# Reshaping a nanobody against a Micromonosporaceae carrier domain-containing protein

The target was a carrier domain-containing protein from Micromonosporaceae, possibly a single domain of it: MPRKGYRETTMDILGELAGLLRDVTGEDERWAAAVTPESRLEDDLRLESVEVAALGEALRERYGVDLPAHLAALDLDELVDLTVGDLARLVTA

The starting nanobody, numbered sequentially like the target, was: QLQLVESGGGLVQAGGSMRLSCAASRNEILDRVGWHRQAPGKQRELVAKIKDGDISDADSVKGRFTISRDNTKNTVYLQMNSLKVEDTAVYYCAAFDALGITLYWGQGTQVTVSS

The predicted pose of the binder on its target:
């Protein structure tokens, strides 16, 4: 039961996150549809610092998570390799 | 804004040594600094990092590369020894400013290891 519910919730969260990413980047629906759990925010999506800040505000408002605090605790490689899937896990924890 | 400028790259024979430098444009000490590299057709990967004074390197370069920092010059170094052809890549200095939640990258410096 928990694993089936987890996977369905994760798929719903991925869609919501892709929408938020579209909103903060100003990209279109084709771009958002290409977002996957493996998409790296830095190297694949190429988010700029202002876009990460805007994403952090959206995540706080919608899910109550503190993205800046989370990022501040990561090592450099974890920051560089951060994926949309990592964000999905953050917001469902 | 903070700028990172790499230098020291170039051509070197396999088995040789090379030191890369990364100078920061401001007198700023960052908690997290490190070196990444990207070879043609591959994803960018960590090489070595410093976090709160703790030094570590990636398994791919284990024991051959040493990161260090000179705070009086706002400069981070990568000493590369026992170089292999597989180490050929563009090397990037990176730093994270936790206060501003900003990840900074240098422009990259090419390292080419010939056999």

All structures and outcomes here were computed from models of the interface rather than measured.

## The CDR loops near target Leu76 and Ser49

The first step was V33M, in CDR1, where Val33 only grazed the target's Leu76. The variant was expected to bind more tightly than the starting nanobody, and it became the working design. Met33 also only grazed Leu76, and the binder's Lys51 stopped packing against target Asp75, so the contacts did not explain the gain.

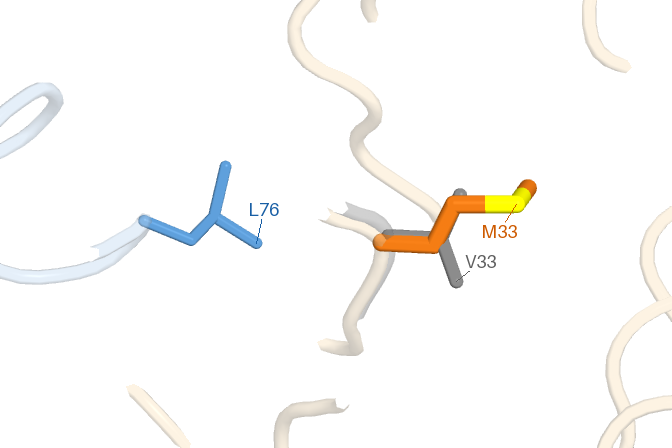
V33M beside target Leu76, with the old side chain in gray, the new one in orange and target residues in blue. Here and below, any dashes link polar atoms that lie close in one sampled model; the description keeps to bonds found in a majority of the models.

Next, T102L replaced a CDR3 threonine that lightly brushed target Ser49. In the prediction, this hurt binding badly. No reliable pose emerged, leaving the cause unclear, and Thr102 stayed.

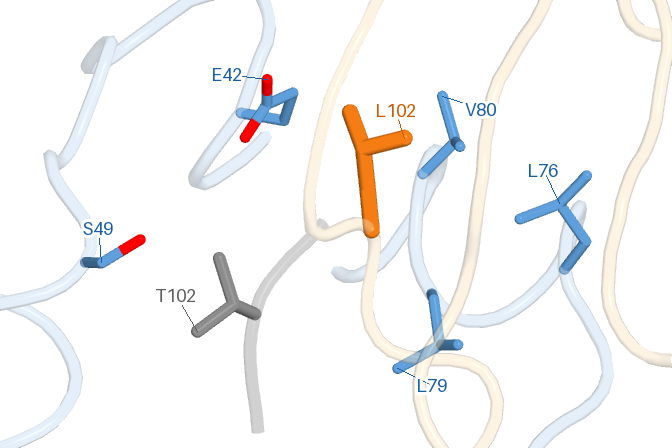
T102L laid onto the earlier design's pose, with target Glu42, Ser49, Leu76, Leu79 and Val80.

M33Y/K51Y changed both Met33, near target Leu76, and CDR2's Lys51, which hydrogen-bonded to the backbone of target Ala73 and formed a salt bridge with Asp75. With this pair, the binder's predicted rank fell far below the working design's. The complex could not be modelled with confidence. Losing a positive charge beside an aspartate may have hurt, as may the bulky rings, but neither substitution was tested alone.

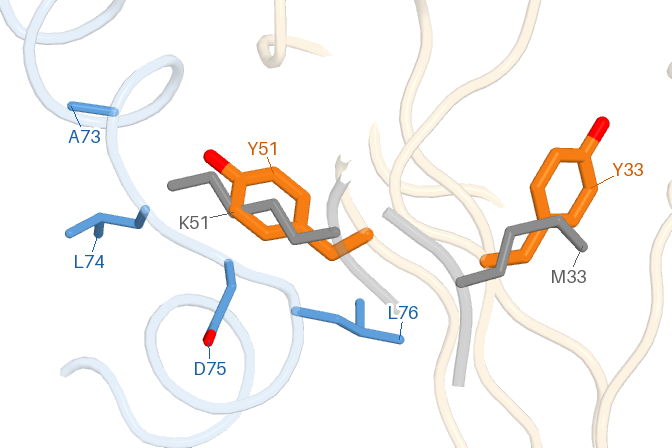
M33Y/K51Y with target Ala73, Leu74, Asp75 and Leu76.

G34D/F96G altered CDR1's Gly34, at the edge of target Leu76, and CDR3's Phe96, which rested against target Leu71 and Leu79. The binder bearing both was predicted to underperform the working design by a wide margin. It had no dependable pose. Plausibly, removing the ring emptied a hydrophobic contact, while the aspartate put a charge beside a leucine; either could have been enough.

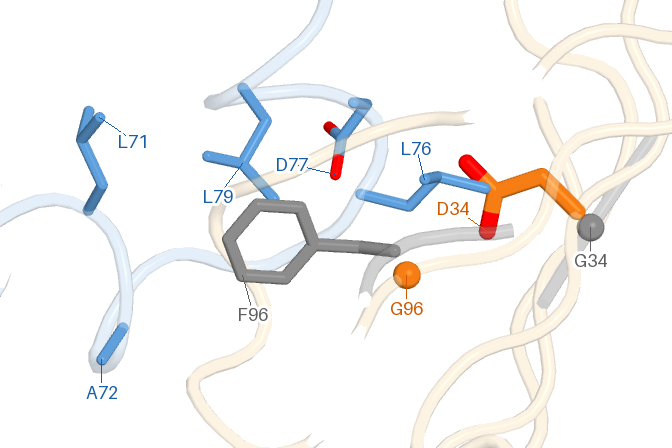
G34D/F96G overlaid on the earlier pose, with target Leu71, Leu76 and Leu79 among the residues drawn.

A94L enlarged a CDR3 alanine that packed against target Leu76. This variant was expected to bind more weakly than the working design. Leu94 still met Leu76, but the binder's framework His36 no longer did, suggesting that the larger side chain displaced a useful neighbor.

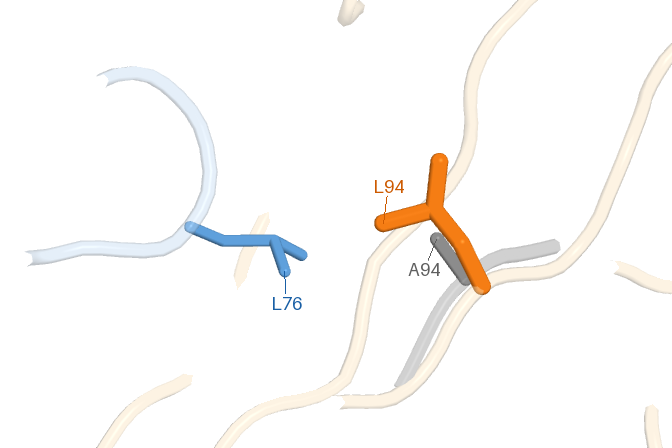
A94L next to target Leu76.

## CDR3 at target Glu42 and Val80

L103W replaced the CDR3 leucine lying against target Glu42 and Val80. The substitution appeared very damaging to predicted binding. The variant could not be placed reliably, perhaps because the indole ring was too large for the space leucine filled.

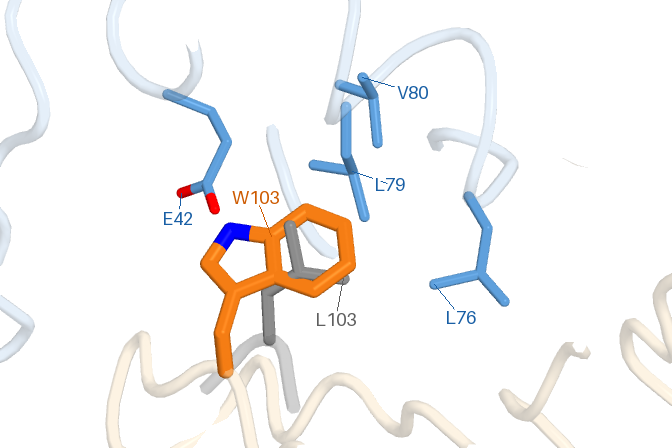
L103W with target Glu42, Leu76, Leu79 and Val80.

K51Y/L103H changed the same leucine together with Lys51, the partner of target Ala73 and Asp75. With these substitutions, the binder ranked far below the working design in the calculations. Again the pose was uncertain. A lost salt bridge and a polar ring beside target Val80 were both possible causes, and the working design still carried only V33M.

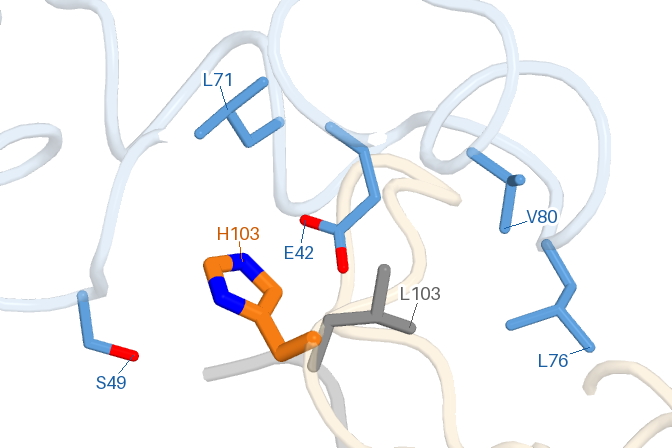
L103H superimposed on the earlier pose, with target Glu42, Ser49, Leu71, Leu76 and Val80.

## CDR1, CDR3 and the interface rim

R32P/I101L involved two loops. In CDR1, Arg32 hydrogen-bonded to the backbone of target Ala72 and Leu74; in CDR3, Ile101 sat against target Pro68 and Leu71. The binder bearing this pair was predicted to outperform the working design by a large margin, and both substitutions were carried forward.

Pro32 nestled against target Asp75, Leu76 and Leu79, while Leu101 kept Pro68 and reached Val52 and Ala53 in place of Leu71. The binder's Lys49 gained contact with target Leu76, and Lys51 gained a hydrogen bond to the Ala72 backbone while losing its salt bridge to Asp75. Framework Arg44 came close to the like-charged target Arg40. Broader nonpolar packing probably outweighed these electrostatic costs, though neither substitution could be credited alone.

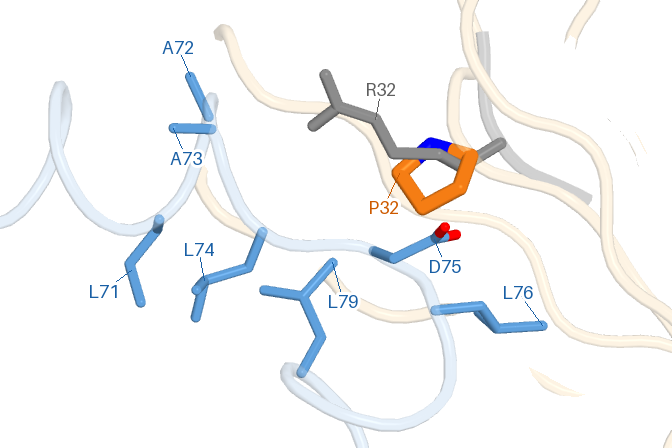
R32P with the target stretch from Leu71 to Leu76, and Leu79.

T102L was then tried in this new background, where Thr102 still skimmed target Ser49. The variant was expected to bind more weakly than the working design. Leu102 packed against Ser49, and the backbone of the binder's Gly100 hydrogen-bonded to that serine, but Ala98 lost contact with target Ala72. Leucine had now fared poorly in both backgrounds, perhaps because this polar edge suited the smaller, hydroxyl-bearing threonine.

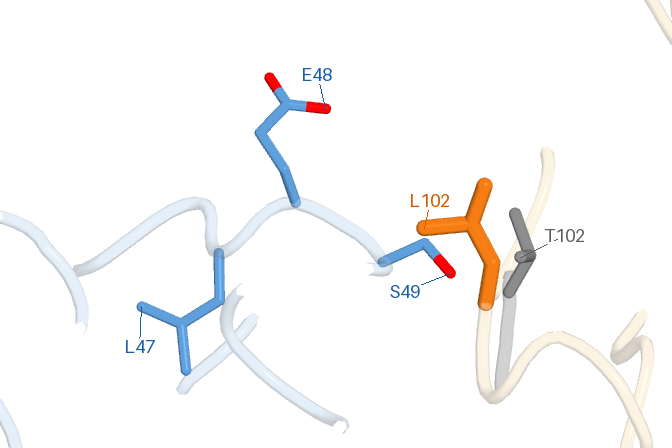
T102L near target Leu47, Glu48 and Ser49.

E28A/D57Y removed acidic side chains from CDR1 and CDR2, neither in steady contact with the target. The pair seemed neutral for predicted binding and was not kept. Ala28 and Tyr57 made no lasting contact either, which probably explained the lack of effect.

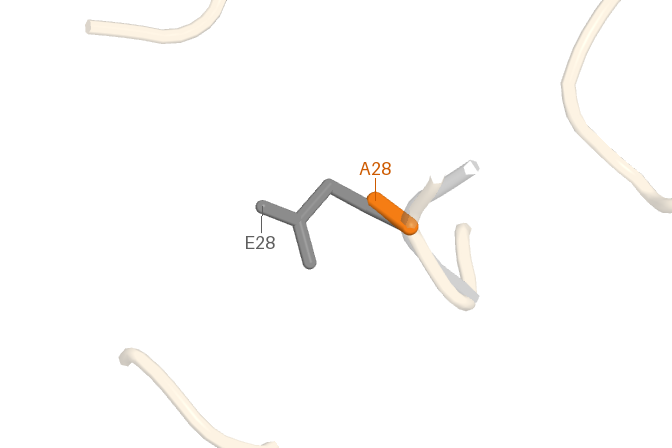
E28A, with no target residue near enough to be drawn.

## Side chains around target Val80, Leu76 and Pro68

L103V shortened the leucine that contacted target Glu42 and Val80. With valine there, the binder was predicted to rank below the working design. Val103 only brushed Glu42, Leu79 and Val80, apparently too short to fill the space. Elsewhere, the binder's Gly100 bonded to target Ser49 and Leu101 reached target Leu71, while Ala98 left target Ala72.

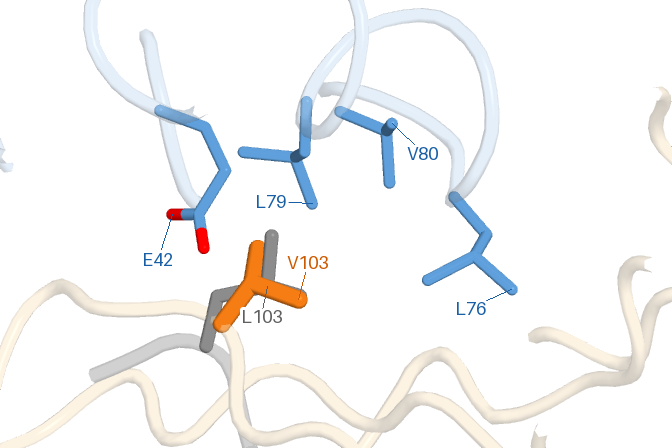
L103V facing target Glu42, Leu76, Leu79 and Val80.

D57Y/L103V combined that substitution with one at Asp57, which had no stable target partner. The binder bearing both underperformed the working design in the prediction. Tyr57 found no partner, and the contacts shifted just as with L103V alone, pointing to valine as the likely cause.

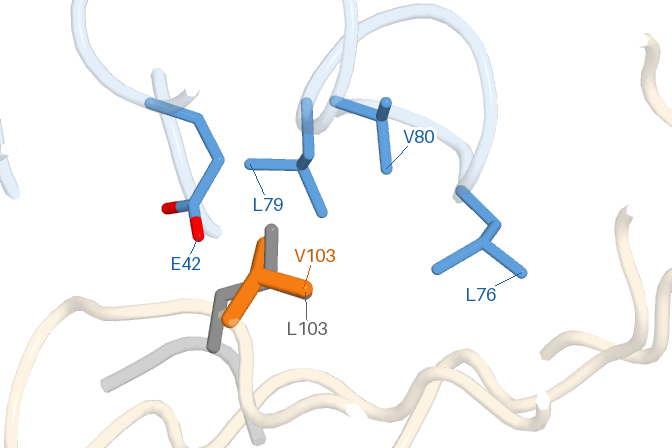
L103V in the D57Y/L103V variant, with target Glu42, Leu76, Leu79 and Val80.

G34F put an aromatic ring on the CDR1 glycine bordering target Leu76. This variant was expected to bind far more weakly than the working design. No trustworthy pose was found. As the earlier Asp34 variant also allowed, there may have been little room here for a side chain.

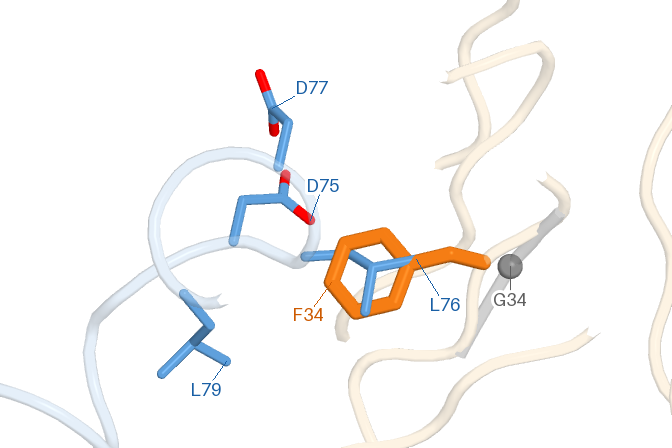
G34F laid onto the earlier pose, with target Asp75, Leu76, Asp77 and Leu79.

L101V trimmed the CDR3 leucine spanning target Val52, Ala53 and Pro68. The change appeared to hurt modelled binding. Val101 held only Pro68, although the binder's Thr102 now packed against target Ser49. Leucine's longer reach toward Val52 and Ala53 therefore seemed to matter.

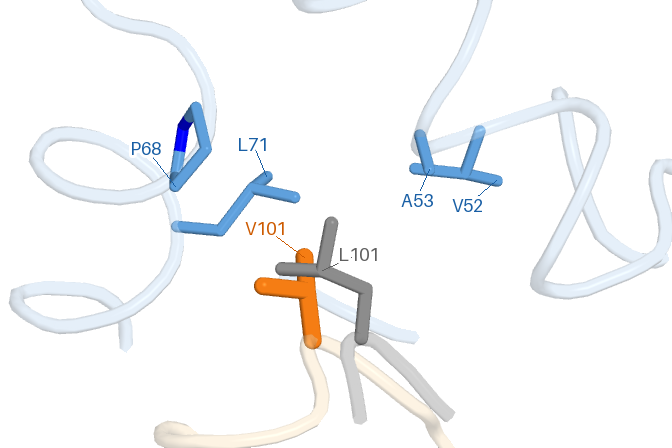
L101V with target Val52, Ala53, Pro68 and Leu71.

## CDR2 and CDR3 along target Ala72 to Val80

K51R/A98V enlarged two binder residues. Lys51 hydrogen-bonded to the backbone of target Ala72 and Leu74 and lay along Ala73, Leu74 and Asp75, while Ala98 rested on Ala72. With both changes, the binder's computed rank fell below the working design's.

Arg51 kept the hydrogen bonds and added a salt bridge to Asp75, but no longer packed against Leu74, and Val98 had no steady contact. The binder's Leu101 lost target Ala53, while Gly100 and Thr102 engaged target Ser49 and Leu103 reached target Leu79. A shift of CDR3 may have outweighed the salt bridge, but the two substitutions were not separated.

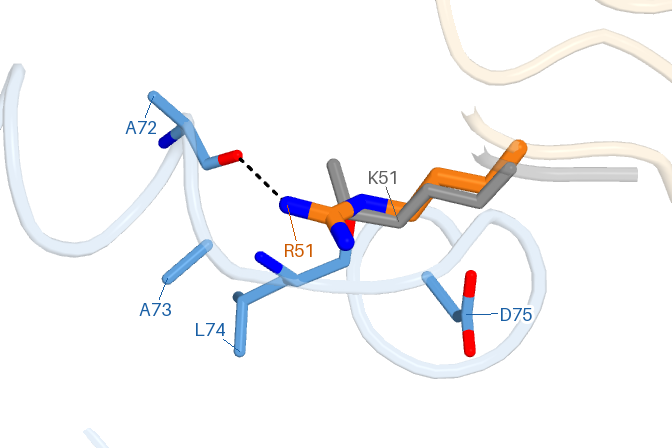
K51R with target Ala72, Ala73, Leu74 and Asp75.

L103I exchanged the leucine on target Glu42 and Val80 for its isomer. The binder bearing it was predicted to perform like the working design, and Leu103 stayed. Ile103 retained those contacts and added Leu79, suggesting that size and aliphatic character mattered more than branching. The binder's Gly100 and Thr102 again engaged target Ser49, and Ala98 again left target Ala72, so these shifts did not by themselves mark a poorer design.

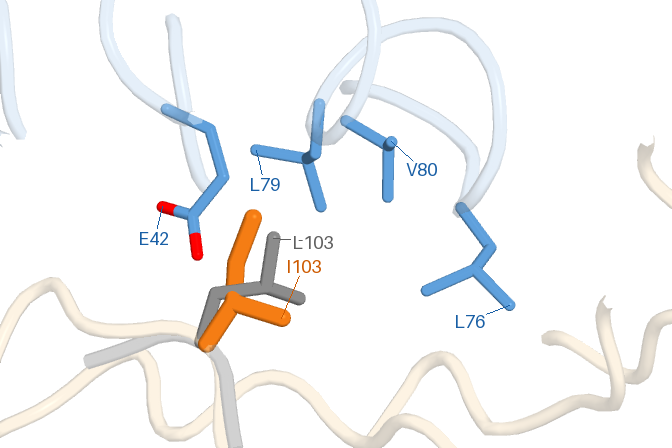
L103I with target Glu42, Leu76, Leu79 and Val80.

## The whole interface

The best design carried R32P/V33M/I101L and was predicted to bind far better than the starting nanobody: QLQLVESGGGLVQAGGSMRLSCAASRNEILDPMGWHRQAPGKQRELVAKIKDGDISDADSVKGRFTISRDNTKNTVYLQMNSLKVEDTAVYYCAAFDALGLTLYWGQGTQVTVSS

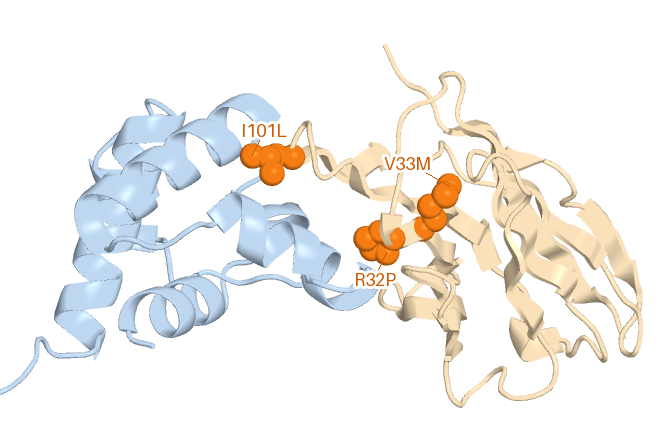
The final complex, with the target in pale blue, the binder in pale orange and the R32P/V33M/I101L side chains as orange spheres.

The predictions favored closely fitted, mostly nonpolar side chains over the target's Leu71, Leu76, Leu79 and Val80, supplied by the binder's Pro32, His36, Ala94, Phe96, Leu103 and Trp105. Position 103 did best with leucine or isoleucine. Leucine at 101, introduced together with Pro32, extended the packing to target Val52 and Ala53. Methionine was preferred to valine at 33, for no evident reason.

Around this patch, the favored design met the target's acidic residues with complementary groups: binder Lys49 paired with Asp75 and Asp77, Arg44 paired with Asp43, and Trp105 hydrogen-bonded to Glu42. Binder Lys51 bonded to the target backbone at Ala72 and Leu74.

The predictions disfavored added bulk at binder positions 34, 94 and 102, tryptophan at 103, and shortening to valine at 101 or 103. Variants that replaced Lys51 or Phe96 also fared poorly, though always alongside another substitution. An extra hydrogen bond or salt bridge was not enough to improve a design when packing was lost elsewhere.